Side-chain changes in a minibinder against an Acb2/Tad1 hairpin domain protein

A helical tyrosine of the target, contacted by binder glutamate, isoleucine and methionine side chains, marked the site on this Acb2/Tad1 hairpin domain-containing protein from Weiservirinae. No experiment supported the structures or binding outcomes described here; all were predictions.

Target sequence: MSYATEESATEIANRFTFHPANTVARQNAHEGVRTACRELARYFDEHLPPGRHKALALTSLEEAMHWANAAIACQDGNPVQPQPTEEQLQRPLRPGQPITLAEIQARARQRRAEKGEQQG

Starting 69-residue minibinder: SPIEALNARYRRAAAEIRRMRASVRDDYDIVINDLPDSSGEDKANLRFAKGLISAIYEAGARIVESLIS

In silico complex, binder last:
Amino acid sequence: MSYATEESATEIANRFTFHPANTVARQNAHEGVRTACRELARYFDEHLPPGRHKALALTSLEEAMHWANAAIACQDGNPVQPQPTEEQLQRPLRPGQPITLAEIQARARQRRAEKGEQQG
Amino acid sequence: SPIEALNARYRRAAAEIRRMRASVRDDYDIVINDLPDSSGEDKANLRFAKGLISAIYEAGARIVESLIS
């Protein structure tokens, strides 16, 4: 006699099926980590004197990037995202698609300018 | 002293990196708050990225601090 029910079998299938939204979340996180690390590496390159300390700082930053990417790839503790519907994947601009850190910064800049104009 | 001057430079760099962290966090908040309430999945995805990128900038600041004698 099986202890599975229709409801539990549906839940198991849902929980253990590939979720495109989870893939988008990981792509956003990987891109953000790489971009932030690249910007920090440029900052280190410009502001740290040449020598062993600068080389160590850049190596340490690269290691942090690799560990962060490994954590994303092995994430079991991230919130499980609902699968997007076909309509959600087709929404204009942004939903269901990766968004870069540069685009985040640009959109925030635009929104601040709009709020500054409205406030006066 | 040269050591004190170098340490001051490292402290200033770490402080600036933490300002970059705060700025990026605010940028994420603006974009998240502009999404419609029906975009719960998109908001959660961006909050996850926000937290991880925040940790990267904090790690960058701590790396620079580790150079201080």

The binder's first helix ran past that tyrosine, Tyr43, to a target helix bearing Ile104, Ala108, Arg111 and Arg112. Its second helix covered a largely nonpolar target surface including Ala29, Val33, Leu40 and Phe44. Each trial mutated the best binder so far, called the parent, and was judged against it. Mutations were carried forward only where stated.

Trial 1 made p.Tyr10Leu/p.Ala13Ile in the first helix. Tyr10 had rested against target Leu48 and hydrogen-bonded to His53, while Ala13 had grazed target Tyr43. Versus the parent, the variant was predicted to bind about equally well. Ile13 reached target Tyr43 and His47, but Leu10 lost the hydrogen bond and most contact with Leu48, so a gain and a loss may have cancelled.

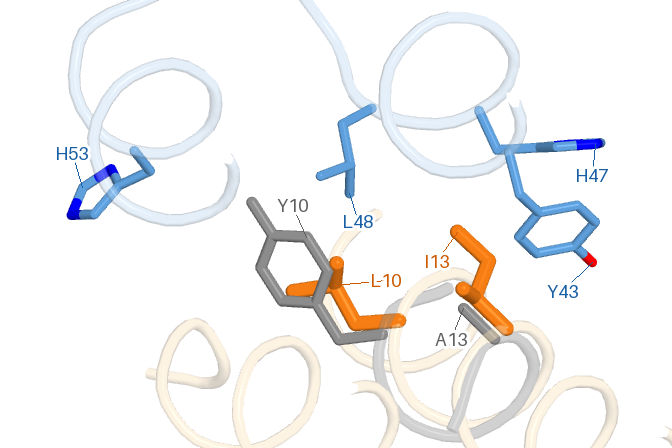
The p.Tyr10Leu/p.Ala13Ile sites, with old side chains gray, new ones orange, and target Tyr43, His47, Leu48 and His53 blue. The close-ups each come from a single predicted structure, whose polar contacts are dashed; the text goes by what most predictions agree on, which may be fewer bonds.

Trial 2, p.Asp27Phe, replaced a first-helix aspartate that had touched target Gln105 and Ala108 and formed a salt bridge with Arg112. Predicted binding was weaker than the parent's. No reliable pose emerged, but a bulky nonpolar ring was probably a poor partner for the arginine.

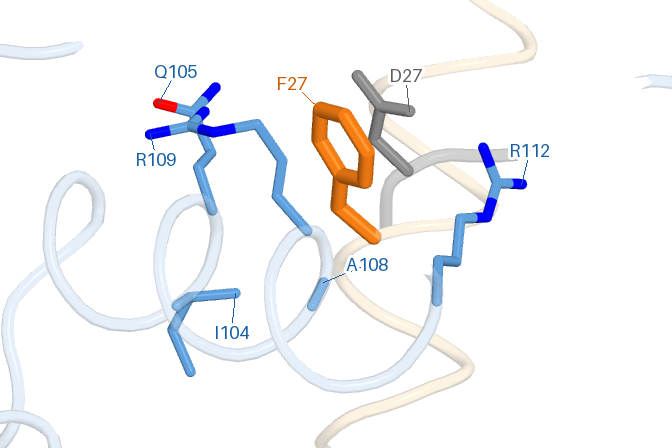
Mutation p.Asp27Phe beside target Gln105, Ala108 and Arg112.

Trial 3 placed p.Gly60Met in the second helix, where glycine had only brushed target Leu40 and Phe44. After the mutation, computed affinity was lower. The binder could not be positioned with confidence; possibly the helices lay too close to admit methionine.

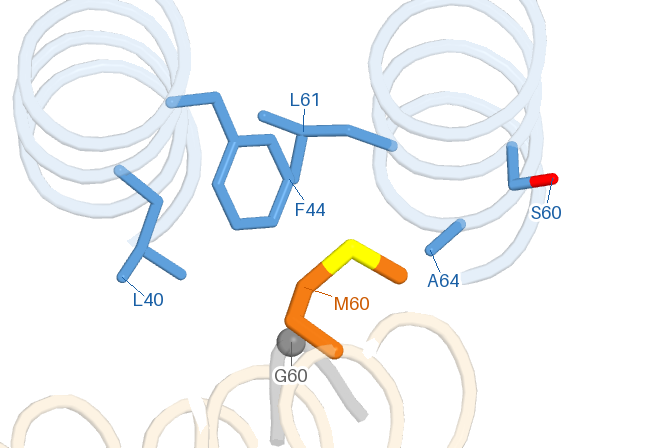
Mutation p.Gly60Met with target Leu40, Phe44 and Leu61.

Trial 4 combined p.Met20Gly/p.Asp26Gly in the first helix. Met20 had lain against target Tyr43, and Asp26 had skimmed target Arg112. The variant was modelled as a worse binder than the parent, and its placement was uncertain. Lost packing or glycine's tendency to loosen helices could have contributed, although neither mutation was tested alone.

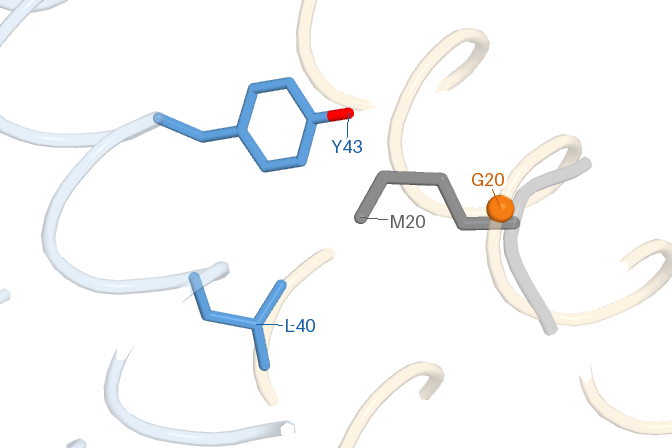
Mutation p.Met20Gly near target Leu40 and Tyr43.

Trial 5 introduced p.Glu41Asp/p.Ile63Phe into the second helix. Glu41 had made marginal contact with target Pro82 and Gln88, whereas Ile63 had nestled among target Phe44, Ala57, Ser60 and Leu61. Compared with the parent, this binder showed a predicted loss of affinity. It had no dependable pose. Phenylalanine may have overfilled the pocket, but the shorter acid could also have mattered.

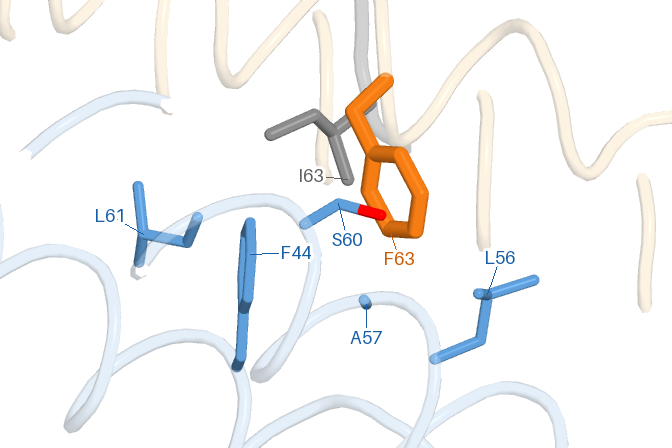
Mutation p.Ile63Phe, laid onto the parent's pose, among target Phe44, Ala57, Ser60 and Leu61.

Trial 6, p.Ile30Lys, changed a first-helix residue lying against target Ala108, Arg111 and Arg112. The variant was expected to bind about as well as the parent. Lysine gave up that packing and brought a positive charge near Arg112, so the contacts did not explain the tolerance.

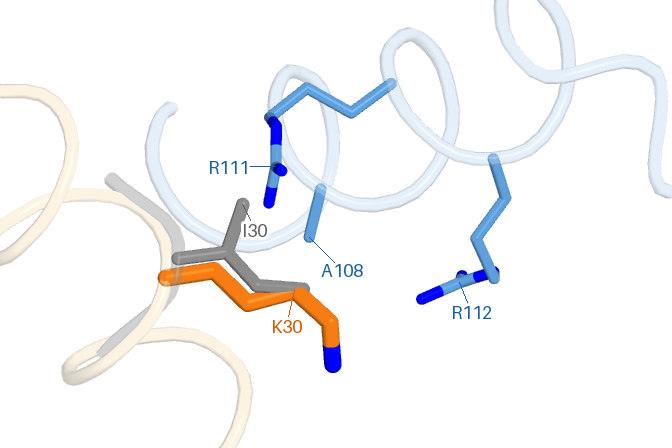
Mutation p.Ile30Lys facing target Ala108, Arg111 and Arg112.

Trial 7 tested p.Ala13Ile alone, at the alanine that had scarcely reached target Tyr43. Predicted binding was stronger than the parent's, and the mutation was carried forward. Isoleucine packed against target Tyr43 and His47, probably burying ring surface beyond a methyl group's reach. This suggested that losing binder Tyr10 had offset the benefit in trial 1.

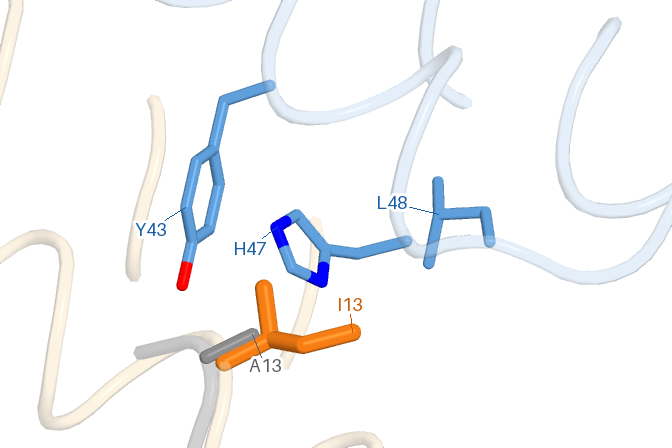
Mutation p.Ala13Ile with target Tyr43, His47 and Leu48.

Trial 8 made p.Arg9Ala/p.Asn45Gln, one in each helix. In this parent, Arg9 had lightly touched target His47 and Pro49, and Asn45 had sat against target Ala25. After these mutations, computed affinity was far lower. With no trustworthy pose and neither mutation isolated, the cause remained unresolved.

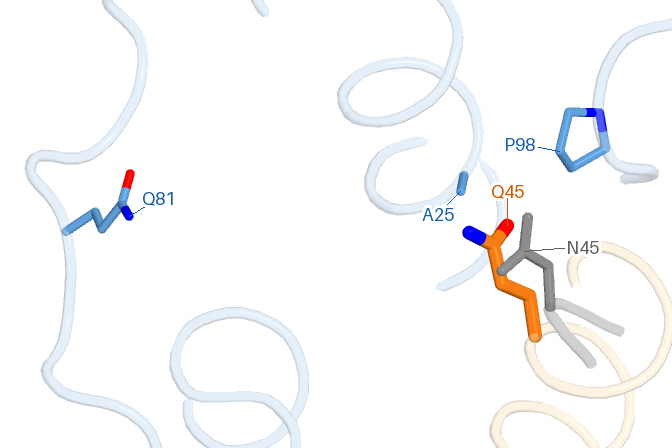
Mutation p.Asn45Gln near target Ala25, Gln81 and Pro98.

Trial 9, p.Val64Leu, enlarged a second-helix residue adjoining target Phe44. The variant was predicted to be a worse binder than the parent. Leucine kept that contact and added target Leu48, so the contacts alone did not account for the decline.

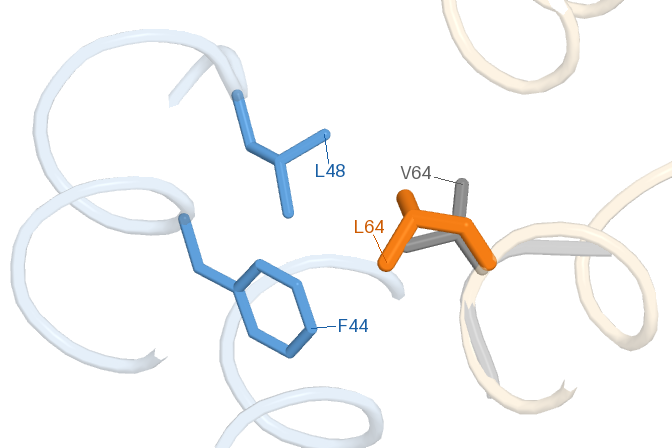
Mutation p.Val64Leu beside target Phe44 and Leu48.

Trial 10 put p.Leu52Pro in the second helix, where leucine had engaged target Val33 and Ile72. Compared with the parent, this binder showed a large predicted gain in affinity and became the new parent. Pro52 retained only Ile72, while binder Met20, Leu35 and Phe48 gained packing against target Tyr43, Leu93 and Ala25, respectively. Proline often bends helices and may have helped the surrounding surfaces settle together.

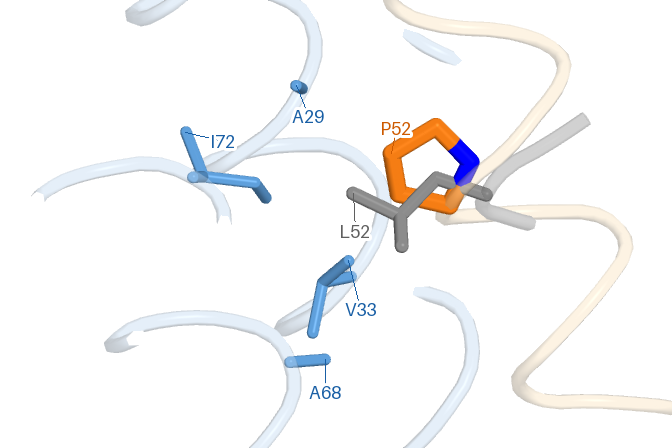
Mutation p.Leu52Pro with target Ala29, Val33, Ala68 and Ile72.

Trial 11 combined p.Leu35Tyr/p.Leu46Tyr. Leu35, in the connecting loop, had contacted target Leu93, and second-helix Leu46 had contacted target Ile104. Versus the parent, the variant was predicted to bind far worse. Tyr46 reached target Leu93, Ile99 and Ile104, but Tyr35 found no lasting partner. The pose shifted, and binder Asp27 lost its packing and salt bridge, suggesting that the added bulk had displaced the binder.

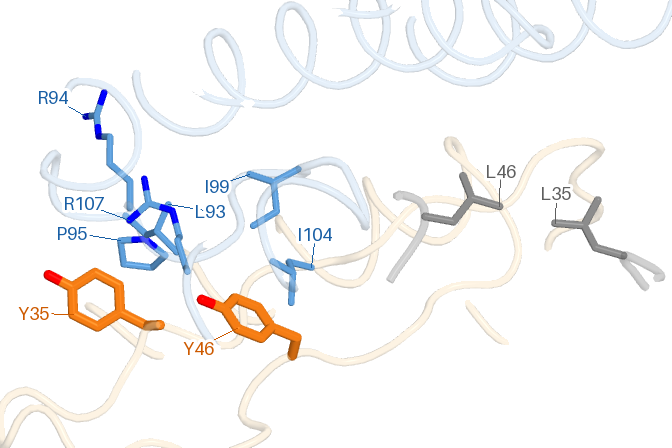
Mutations p.Leu35Tyr/p.Leu46Tyr, with the parent laid onto the new pose, near target Leu93, Ile99 and Ile104.

Trial 12, p.Ser69Gln, altered the binder's last residue, which had no persistent target contact. Predicted binding was roughly equivalent to the parent's. Glutamine brushed target His53 and binder Leu67 picked up target Leu48, additions apparently too peripheral to matter.

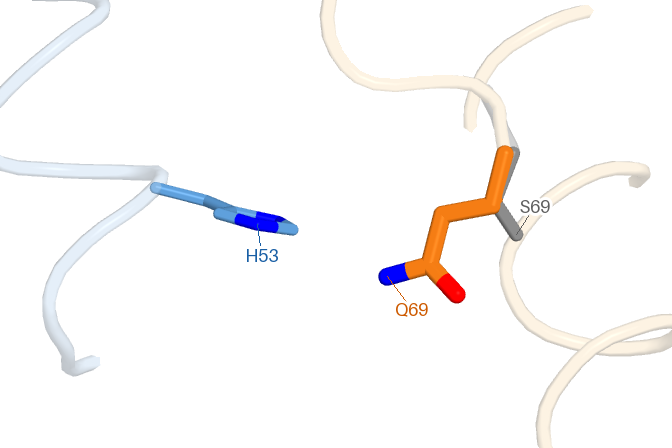
Mutation p.Ser69Gln near target His53.

Trial 13, p.Ile53Val, shortened a second-helix side chain lying over target Gly32. After the mutation, computed affinity was about the same. Valine preserved the contact, so the extra carbon of isoleucine seemed dispensable.

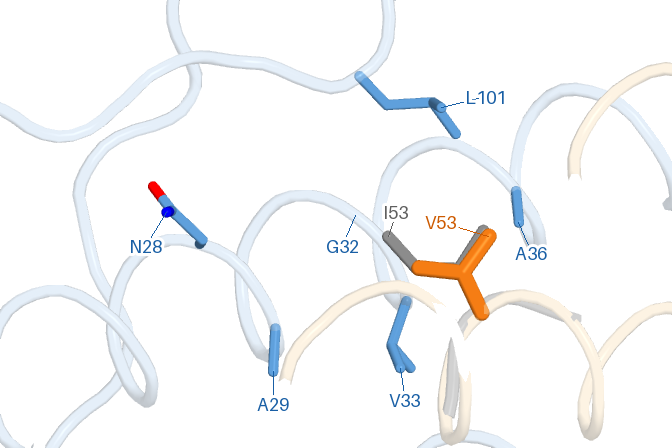
Mutation p.Ile53Val opposite target Ala29, Gly32 and Val33.

Trial 14, p.Phe48Tyr, added a hydroxyl to a second-helix ring touching target Ala25, Arg26, Ala29 and Gln75. The variant was modelled as about as good a binder as the parent. Tyrosine kept all but Gln75, suggesting that the shared ring supplied the useful packing.

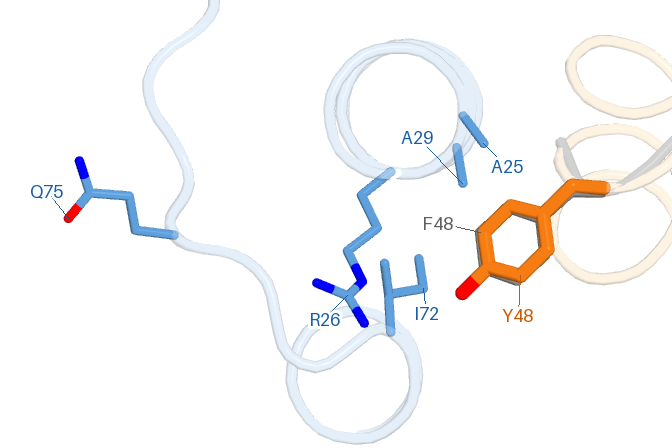
Mutation p.Phe48Tyr with target Ala25, Arg26, Ala29 and Gln75.

Trial 15, p.Ala49Gly, removed a second-helix methyl group seated against target Asn28 and Ala29. Compared with the parent, this binder showed a large predicted loss of affinity. Glycine held no stable contact, and binder Asp27, Tyr28 and Phe48 lost target Gln105, Leu101 and Ala29, respectively. A gap and a more flexible helix may together have loosened the interface.

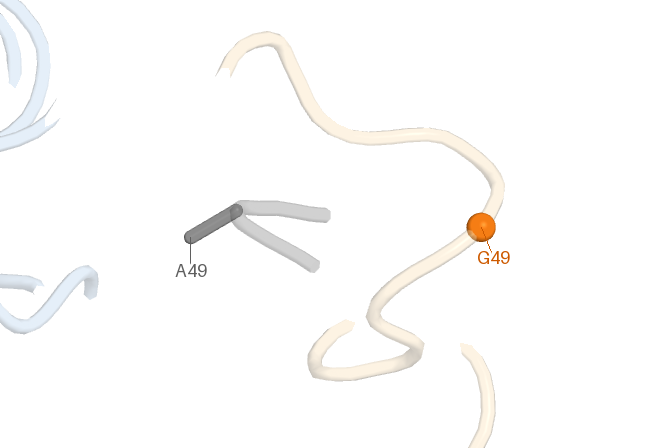
Mutation p.Ala49Gly, with no target residue near enough to be drawn.

Trial 16, p.Tyr57Arg, replaced a second-helix ring that had covered target Ala36 and Leu40. Versus the parent, the variant was predicted to bind far worse. Its pose was unresolved, but a flexible, charged side chain probably suited this nonpolar patch poorly.

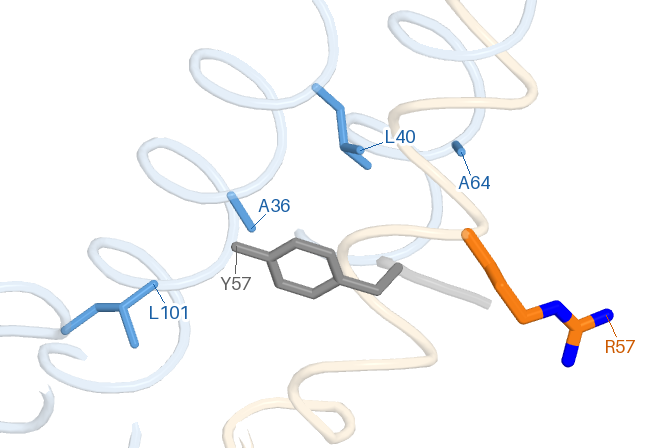
Mutation p.Tyr57Arg, laid onto the parent's pose, beside target Ala36 and Leu40.

Trial 17 made p.Leu6Gln/p.Asp27Asn in the first helix. Leu6 had leaned on target Pro49, while Asp27 had contacted target Gln105 and Ala108 and paired with Arg112. Predicted binding was stronger than the parent's, and both mutations were kept. Gln6 only grazed target His53; Asn27 retained Ala108 and hydrogen-bonded to Arg112. Binder Leu35 and Asp42 lost their packing against target Leu93 and Pro95. Neither mutation could be credited alone, but together with trial 2 the result suggested that position 27 needed polarity more than charge.

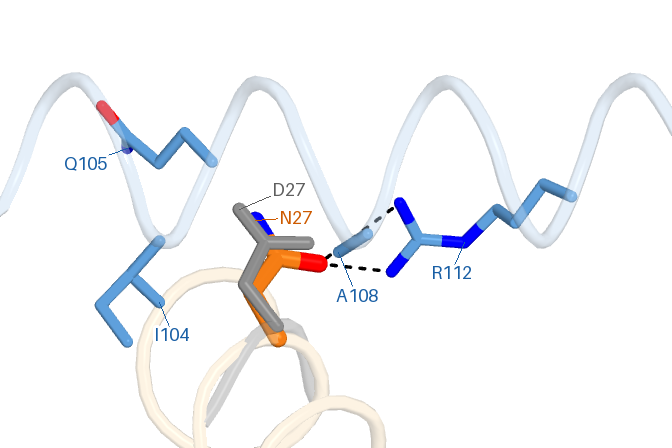
Mutation p.Asp27Asn with target Gln105, Ala108 and Arg112.

Trial 18, p.Ile63Val, trimmed the second-helix residue surrounded by target Phe44, Ala57, Ser60 and Leu61. After the mutation, computed affinity was lower than the parent's. Valine no longer reached Leu61, and new contacts elsewhere apparently did not compensate. As in trial 5, the result was consistent with a pocket sized for isoleucine.

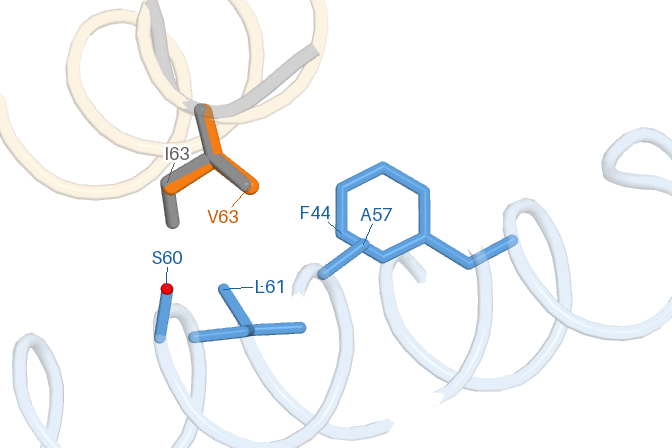
Mutation p.Ile63Val among target Phe44, Ala57, Ser60 and Leu61.

The best design of the series came from trial 17. It carried p.Leu6Gln/p.Ala13Ile/p.Asp27Asn/p.Leu52Pro and was predicted to bind far better than the start, with a confidently modelled interface.

Final sequence: SPIEAQNARYRRIAAEIRRMRASVRDNYDIVINDLPDSSGEDKANLRFAKGPISAIYEAGARIVESLIS

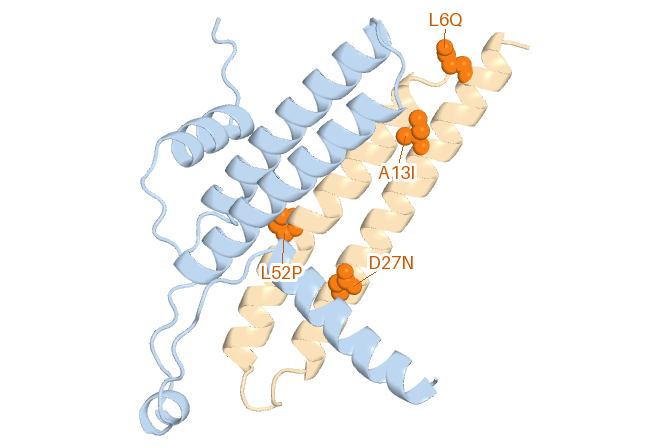
The whole final complex, with the target pale blue, the binder pale orange and side chains differing from the start as orange spheres.

Overall, the predictions favored closely fitted nonpolar packing, with polar partners for the target's arginines. On the binder's first helix, they favored isoleucine at 13 against target Tyr43 and His47, flanked by binder Ile17 and Met20, and tyrosine at 10 for its hydrogen bond to target His53. Binder Asn27 and Asp34 paired with target Arg112 and Arg111, respectively. On the second helix, the preferred residues were an aromatic at 48 and alanine at 49 over target Ala29, proline at 52 beside target Ile72, tyrosine at 57 across target Ala36 and Leu40 with a hydrogen bond to Glu39, and isoleucine at 63 reaching target Leu61.

Binder positions 30, 53 and 69 tolerated the substitutions tried. The predictions disfavored added bulk at 60 and 64, phenylalanine at 27, glycine at 49, arginine at 57, valine at 63, and paired tyrosines at 35 and 46.